# Substitutions in an antibody Fv modelled against a Phycisphaerae N-acetyltransferase domain

The target was an N-acetyltransferase domain-containing protein from Phycisphaerae.

Target sequence: MKPIVVTAEDCYALRSTVLRPNQPKENWTFDTDSDKRALHMALQDDNDDIVAVVSILPETHVDCEGCPWRLRSMAVREDLHGDGLGSMLITAVLGKLNEGVWCTARKHVEGFYLKHGFNTVGKEFMMNNMPHVRMMKLFTPSQNDDA

Starting Fv, numbered sequentially along each chain: VH: DVQLQESGPSLVKPSQTLSLTCSVTGDSITSDNWSWIRKFPGNRLEYMGYVVFLGFTVYNPSLKSRISITRDTSKNQYYLDLNSVTTEDTATYYCANKDGEYWGQGTLVTVSA VL: DIVLTQSPATLSVTPGNSVSLSCRASQSISSKLHWYQQKSHESPRLLIKAASERLSGIPSRFSGSGSGTDFTLSINSVETEDFGMYFCQQSYSLPLTFGGGTKLEIK

Structure prediction before any mutation:
Amino acid sequence: MKPIVVTAEDCYALRSTVLRPNQPKENWTFDTDSDKRALHMALQDDNDDIVAVVSILPETHVDCEGCPWRLRSMAVREDLHGDGLGSMLITAVLGKLNEGVWCTARKHVEGFYLKHGFNTVGKEFMMNNMPHVRMMKLFTPSQNDDA
Amino acid sequence: DVQLQESGPSLVKPSQTLSLTCSVTGDSITSDNWSWIRKFPGNRLEYMGYVVFLGFTVYNPSLKSRISITRDTSKNQYYLDLNSVTTEDTATYYCANKDGEYWGQGTLVTVSA
Amino acid sequence: DIVLTQSPATLSVTPGNSVSLSCRASQSISSKLHWYQQKSHESPRLLIKAASERLSGIPSRFSGSGSGTDFTLSINSVETEDFGMYFCQQSYSLPLTFGGGTKLEIK
């Protein structure tokens, strides 16, 4: 599988079924989805079905200075969890960013973002009856890559 | 006042690579997404592809591996390469931002022996 | 691929009269439909984005409506400068696609 650019609408099914099941559309669509500087990415299986999605949106947070980008709505189809698909998507996106990025993550997936170089910002908080943490990753201009 | 201008050859021989440059002024190319669109004889438009503000590319599957869109942020330019052209690639080629707010003037490229 | 079907292919009108141009999508595209004008020897000009949002500098006689699969561009009291080609374009799904166009010509 190779990460591809998609539209915001291509992300809706996984946002709805994985992240916000049985919720109205306004809870899993965002005003910034249509911004010029919105990026939506996916993985497709051999049948061209979208199996993982992520969005990068031009949103800031007061506690996350240096992070003009928000990573939002990372979702992998549940039967494919544990196969490294989320890591594949986030690695592709992070490799192209030239500024910091932040997210609001459910507490139970904090470790995934820590593994990818995010750090926790502030204390955990409750949202939608689940613990969440805010996390950020600052841009490092001389990132190690094999030239 | 964003402005776009296409440049490149007006005549290309079959089997060669068509290479065009779009020069952008009035904004940084890292602030938007940038497209190539062509108009065939008979007024049919084809959205060829675009480069995203972060450098990812999107290509029309109809062009398969023949198309490459690249950019040079230091020159504020982006480029079209279309390989293995035939007479059916004769068209007016436009650069534009993805949302269609700004367009170049267009350049007619004729593919002929 | 989403196919956009524009009708009629040619529309002849006397200046001062009003017209409606149709664009039909092969599947629902919500409101992700955009309208362009292209006059002879000119580049396309975006008139309406997202089905109904008129761009700055576009005369108020142009308006767009519709959602889902059926979209309309309306020109109230056509002026001589309005003659040319009109294209719809969708941004709901990749690849991005254009309609086949409607030629607006003087009757």

All structures and binding effects described here were inferred by computation, and none was observed experimentally.

Round 1. With VH L54Q, the predicted association of the binder with the target deteriorated sharply. In the starting design, Leu54 of CDR-H2 rested against target Leu97, a hydrophobic pairing. Glutamine put a polar amide in its place, which probably suited that surface poorly. The variant could not be placed reliably on the target, so its contacts were unknown. The starting design remained the incumbent.

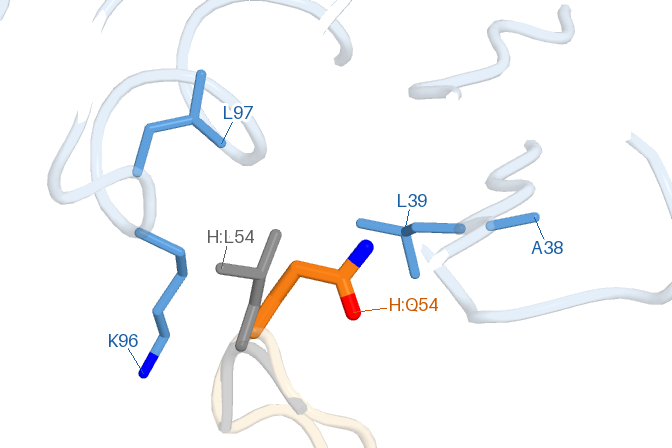
VH L54Q laid onto the earlier design's pose near target Ala38, Leu39, Lys96 and Leu97, with the old side chain gray, the new one orange and target residues blue. In every panel, a dashed line is a polar contact in that particular model; the text follows the consensus of the predictions, so the two can differ.

Round 2. As a result of VH D32Q and VL S91H, predicted affinity decreased greatly. VH Asp32, in CDR-H1, had lain against target Lys36 and formed a salt bridge with it, while VL Ser91, in CDR-L3, had only grazed target Thr7. The substitutions removed a complementary charge and put a ring where a small side chain had been. Either could have been responsible, and no dependable model of the complex emerged. Both were discarded.

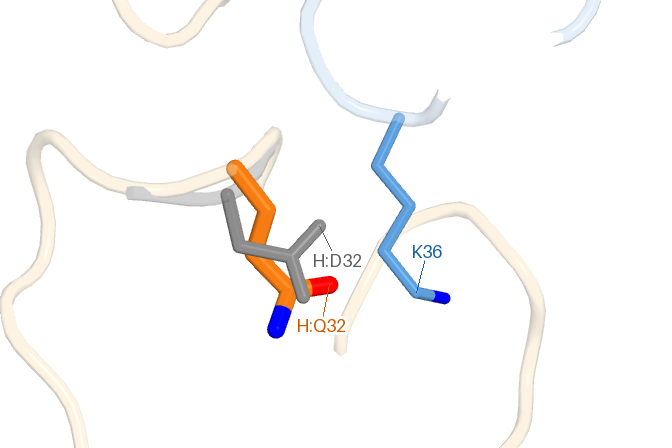
VH D32Q beside target Lys36.

Round 3. For VH F56V with VL S93D, computed binding to the target was much lower. VH Phe56, in CDR-H2, had spanned target Val5, Leu39, Met41 and Lys96, a largely nonpolar patch that the short valine would probably cover less well. VL Ser93, in CDR-L3, had made only marginal contact with target Thr7, and aspartate added a negative charge there. The variant's position on the target was uncertain, and the effects could not be separated. The incumbent was retained.

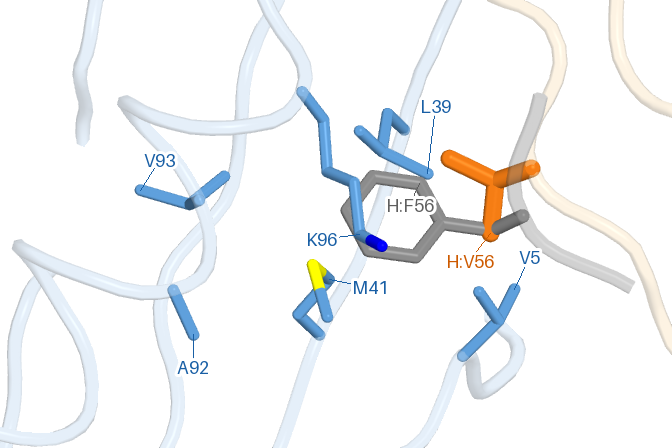
VH F56V with target Val5, Leu39, Met41, Ala92, Val93 and Lys96.

Round 4. For the VL S93E variant, the interface with the target was predicted to bind worse. Glutamate, like serine, only brushed target Thr7, so the contacts did not account for the decline. One possibility was repulsion from the nearby acidic target residues Glu9 and Asp10, which would also be consistent with the aspartate variant of round 3. The substitution was not kept.

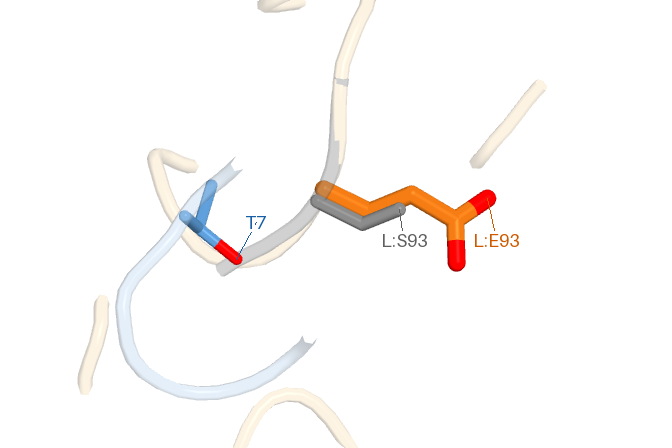
VL S93E next to target Thr7.

Round 5. With VL Y92F, the modelled association with the target seemed to hold. Phenylalanine preserved both roles of this CDR-L3 residue, a hydrogen bond from its backbone to target Thr7 and packing against target Glu9. Neither appeared to need the tyrosine hydroxyl. A hydrogen bond between VL Lys32 and target Ser34 disappeared without evident cost. As the variant offered no clear gain, the incumbent kept Tyr92.

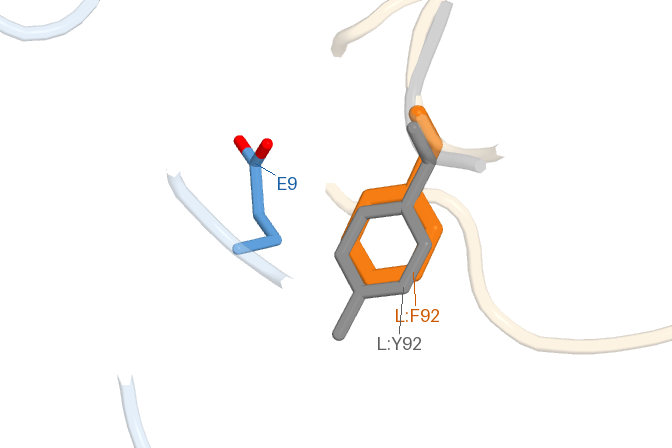
VL Y92F alongside target Glu9.

Round 6. As a result of VH N33W and VH L54W, expected affinity fell steeply. VH Asn33, in CDR-H1, had hydrogen-bonded to the backbone of target Lys36, and VH Leu54 had met target Leu97. Tryptophan is much larger than either residue and may have crowded one or both sites, besides removing the Asn33 amide. No reliable complex was obtained against which to check this, and neither substitution was carried forward.

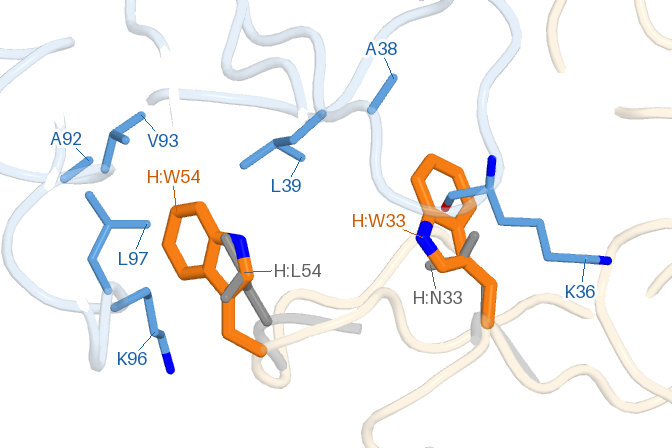
VH L54W and N33W laid onto the earlier design's pose, with target Lys36, Ala38, Leu39, Ala92, Val93, Lys96 and Leu97.

Round 7. For VH V52F with VH D99N, predicted binding was far lower. Val52, in CDR-H2, had packed against target Val5, which the larger phenylalanine scarcely reached. In CDR-H3, neutral Asn99 lost the salt bridge that Asp99 had made with target Lys36. VH Phe53 also parted from target Ala38 and Leu39, and VH Phe56 from target Met41, suggesting that CDR-H2 had been unseated. A new hydrogen bond from VL Ser93 to target Asp10 did not compensate. The lost charge and the added bulk were both plausible causes, and the pair was rejected.

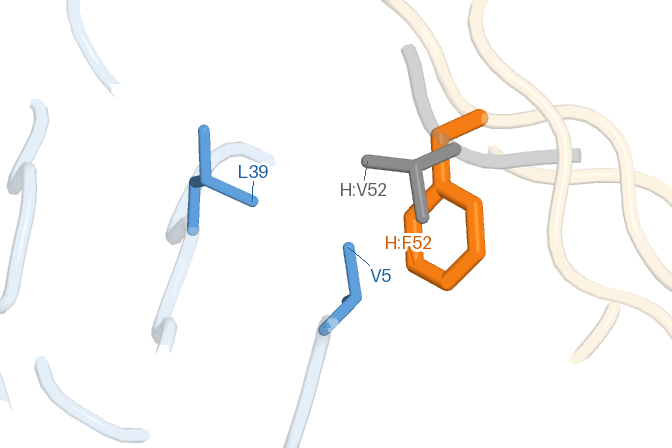
VH V52F near target Val5 and Leu39.

Round 8. For the VH F53H variant, the modelled interface bound much worse. Phe53, in CDR-H2, had contacted target Arg37, Ala38, Leu39 and Trp69. Histidine stayed against Arg37 and Trp69 and hydrogen-bonded to the Arg37 backbone, but no longer packed with Ala38 or Leu39. The bond from VL Lys32 to target Ser34 was also absent. Nonpolar coverage by the phenyl ring was apparently worth more here than a new hydrogen bond. Phe53 was retained.

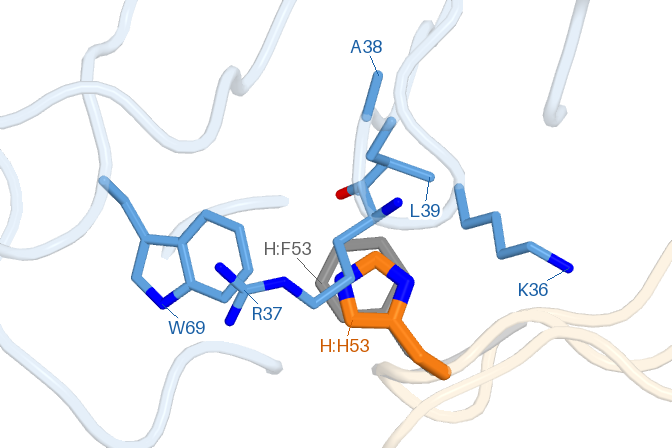
VH F53H among target Lys36, Arg37, Ala38, Leu39 and Trp69.

Round 9. With VL S93H, the computed association with the target improved. Whereas serine had only skimmed target Thr7, histidine formed a hydrogen bond to target Asp10. Neighboring VL Leu94 added target Val5 to its packing against Val6 and Thr7, although VL Lys32 lost its bond to target Ser34. Histidine can donate a hydrogen bond to a carboxylate, which probably suited this acidic stretch better than the negative side chains tried earlier. This variant became the incumbent.

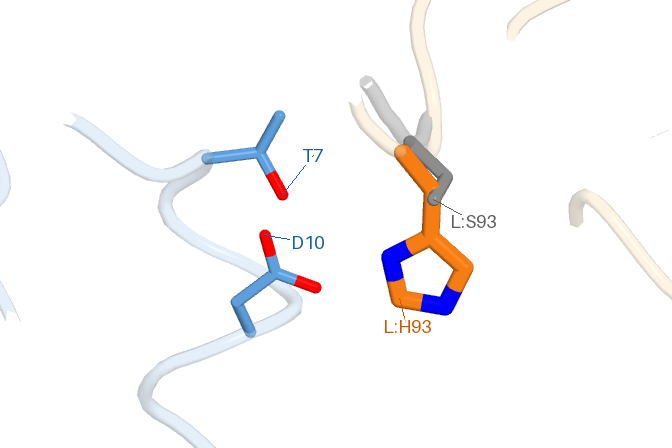
VL S93H with target Thr7 and Asp10.

Round 10. As a result of VH S31N and VH V52T, predicted affinity increased. Asn31, in CDR-H1, lay at the fringe of target Lys36 and Arg37, as serine had. Threonine, close to valine in size but bearing a hydroxyl, loosened the contact of position 52 with target Val5 and lightly touched target Leu39. Elsewhere, VL His93 gained packing against target Asp10. The contacts at the substituted positions did not explain the gain, and neither substitution could be credited alone. Both joined VL S93H in the incumbent.

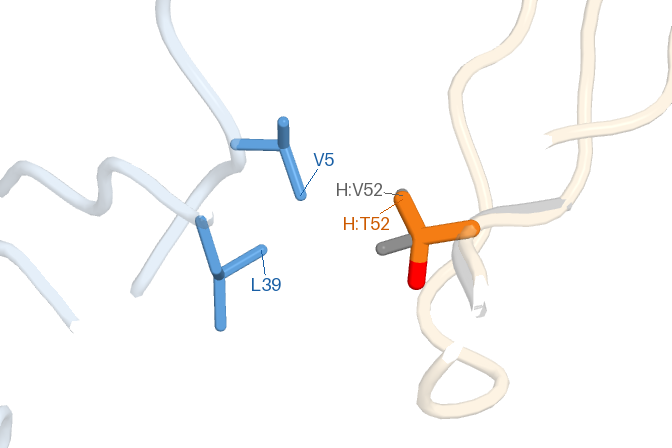
VH V52T beside target Val5 and Leu39.

Round 11. For VH L54Q, now made in the updated incumbent, modelled binding was lower. Glutamine gave up the leucine's contact with target Leu97, instead lying against target Leu39 and hydrogen-bonding to the backbone of target Arg37. The VH Gly55 backbone gained a bond to target Lys96. However, VH Phe53 lost its packing with target Ala38 and Leu39, and VH Asp32 its packing with target Lys36. Together with round 1, this suggested that leucine helped to seat the loop in a way that polar contacts could not replace. Leu54 stayed.

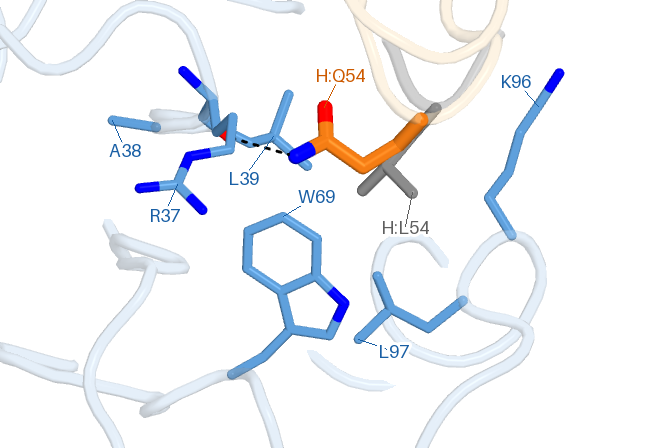
VH L54Q with target Arg37, Ala38, Leu39, Trp69, Lys96 and Leu97.

Round 12. For the VH K98R variant, the interface was predicted to bind about as well as before. Lys98, in CDR-H3, had made no consistent contact with the target. Arginine kept the positive charge and just reached target Asp35 and Lys36 without forming a salt bridge, while VL His93 lost its packing against target Asp10. A conservative exchange at the periphery seemed to matter little, and the incumbent was unchanged.

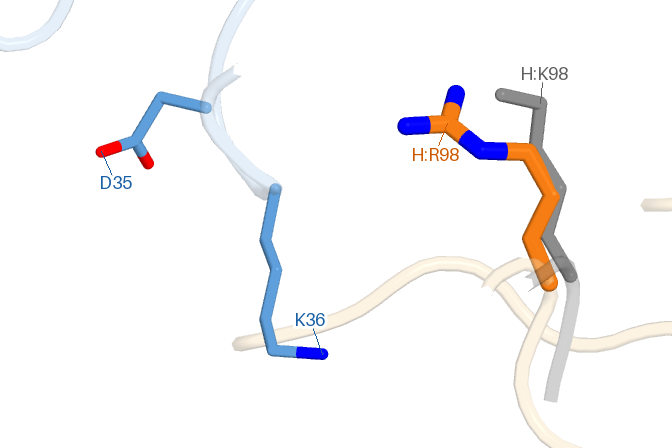
VH K98R near target Asp35 and Lys36.

Round 13. With VH Y50M, the predicted association with the target strengthened. Both tyrosine and methionine at this CDR-H2 position made only glancing contact with target Val5. VH Thr52, however, now packed against Val5, while VL His93 lost its packing with target Asp10 but kept the hydrogen bond. The benefit may have been indirect, with the slimmer, more flexible methionine letting the loop settle closer. The substitution was added to the incumbent.

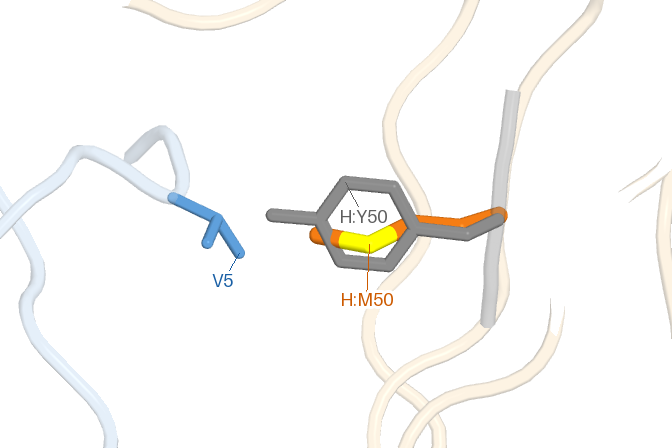
VH Y50M next to target Val5.

Round 14. As a result of VH D99E and VL Y92N, computed affinity decreased. VH Glu99 lay against target Lys36 but did not reproduce the aspartate's salt bridge, perhaps because its extra methylene misplaced the carboxylate. VL Asn92 kept the backbone bond to target Thr7 and the contact with target Glu9, yet VL Lys32, in CDR-L1, lost both its packing and its salt bridge with Glu9. Charge pairing thus suffered in each chain, although the share due to each substitution was unknown. Neither was adopted.

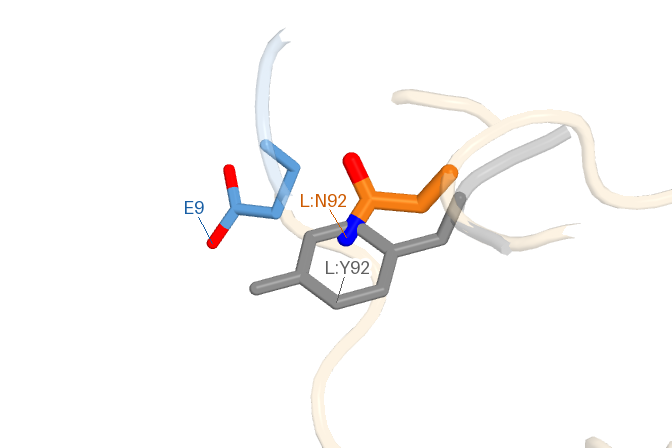
VL Y92N beside target Glu9.

Round 15. For VH D32E with VH D99W, predicted binding was far lower. Glu32 preserved the packing and salt bridge that Asp32 had made with target Lys36. Trp99 lay against the same lysine but had no charge to pair with it. This made position 99 the likelier source of the decline, in keeping with rounds 7 and 14, although it was never changed alone. The incumbent was retained.

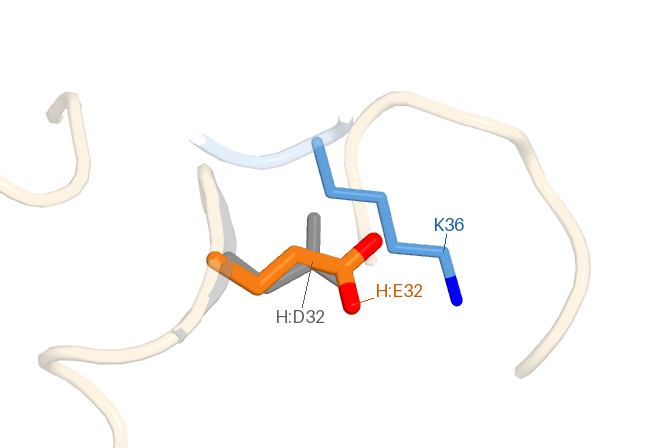
VH D32E alongside target Lys36.

The best design overall was the incumbent from round 13, carrying VH S31N, Y50M and V52T and VL S93H. It was predicted to bind far better than the starting design, and its interface was modelled with confidence.

Final Fv: VH: DVQLQESGPSLVKPSQTLSLTCSVTGDSITNDNWSWIRKFPGNRLEYMGMVTFLGFTVYNPSLKSRISITRDTSKNQYYLDLNSVTTEDTATYYCANKDGEYWGQGTLVTVSA VL: DIVLTQSPATLSVTPGNSVSLSCRASQSISSKLHWYQQKSHESPRLLIKAASERLSGIPSRFSGSGSGTDFTLSINSVETEDFGMYFCQQSYHLPLTFGGGTKLEIK

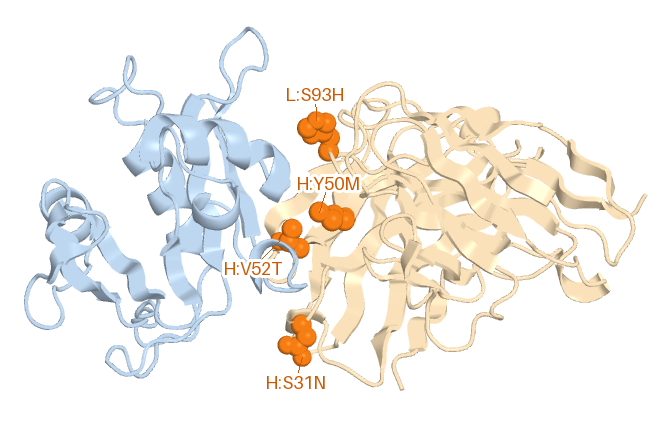
The whole final complex, with the target pale blue, the binder pale orange and the side chains that differ from the start shown as orange spheres.

For this target, the predictions favored a hydrophobic CDR-H2 flanked by complementary charges. Its core was VH Phe53 against target Arg37, Ala38, Leu39 and Trp69, VH Leu54 against target Leu97, and VH Phe56 across target Val5, Leu39, Met41 and Lys96. Polar replacements at VH 53 and 54 were disfavored even when they made new hydrogen bonds. Around target Val5, the preferred arrangement was methionine at VH 50 and a compact residue at VH 52, alongside VH Val58 and VL Leu94.

Target Lys36 was best met by the carboxylates of VH Asp32, Asp99 and Glu101, with VH Asn33 bonding to its backbone. The acidic stretch of the target called for VL Lys32 opposite Glu9 and a hydrogen-bond donor, histidine, at VL 93 opposite Asp10. Either tyrosine or phenylalanine served at VL 92. The predictions argued against an acidic residue at VL 93. Less certainly, because these changes were only tested in pairs, they also argued against replacing VH Asp99, neutralizing VH Asp32, shrinking VH Phe56, or putting bulky aromatics at VH 33, 52 or 54.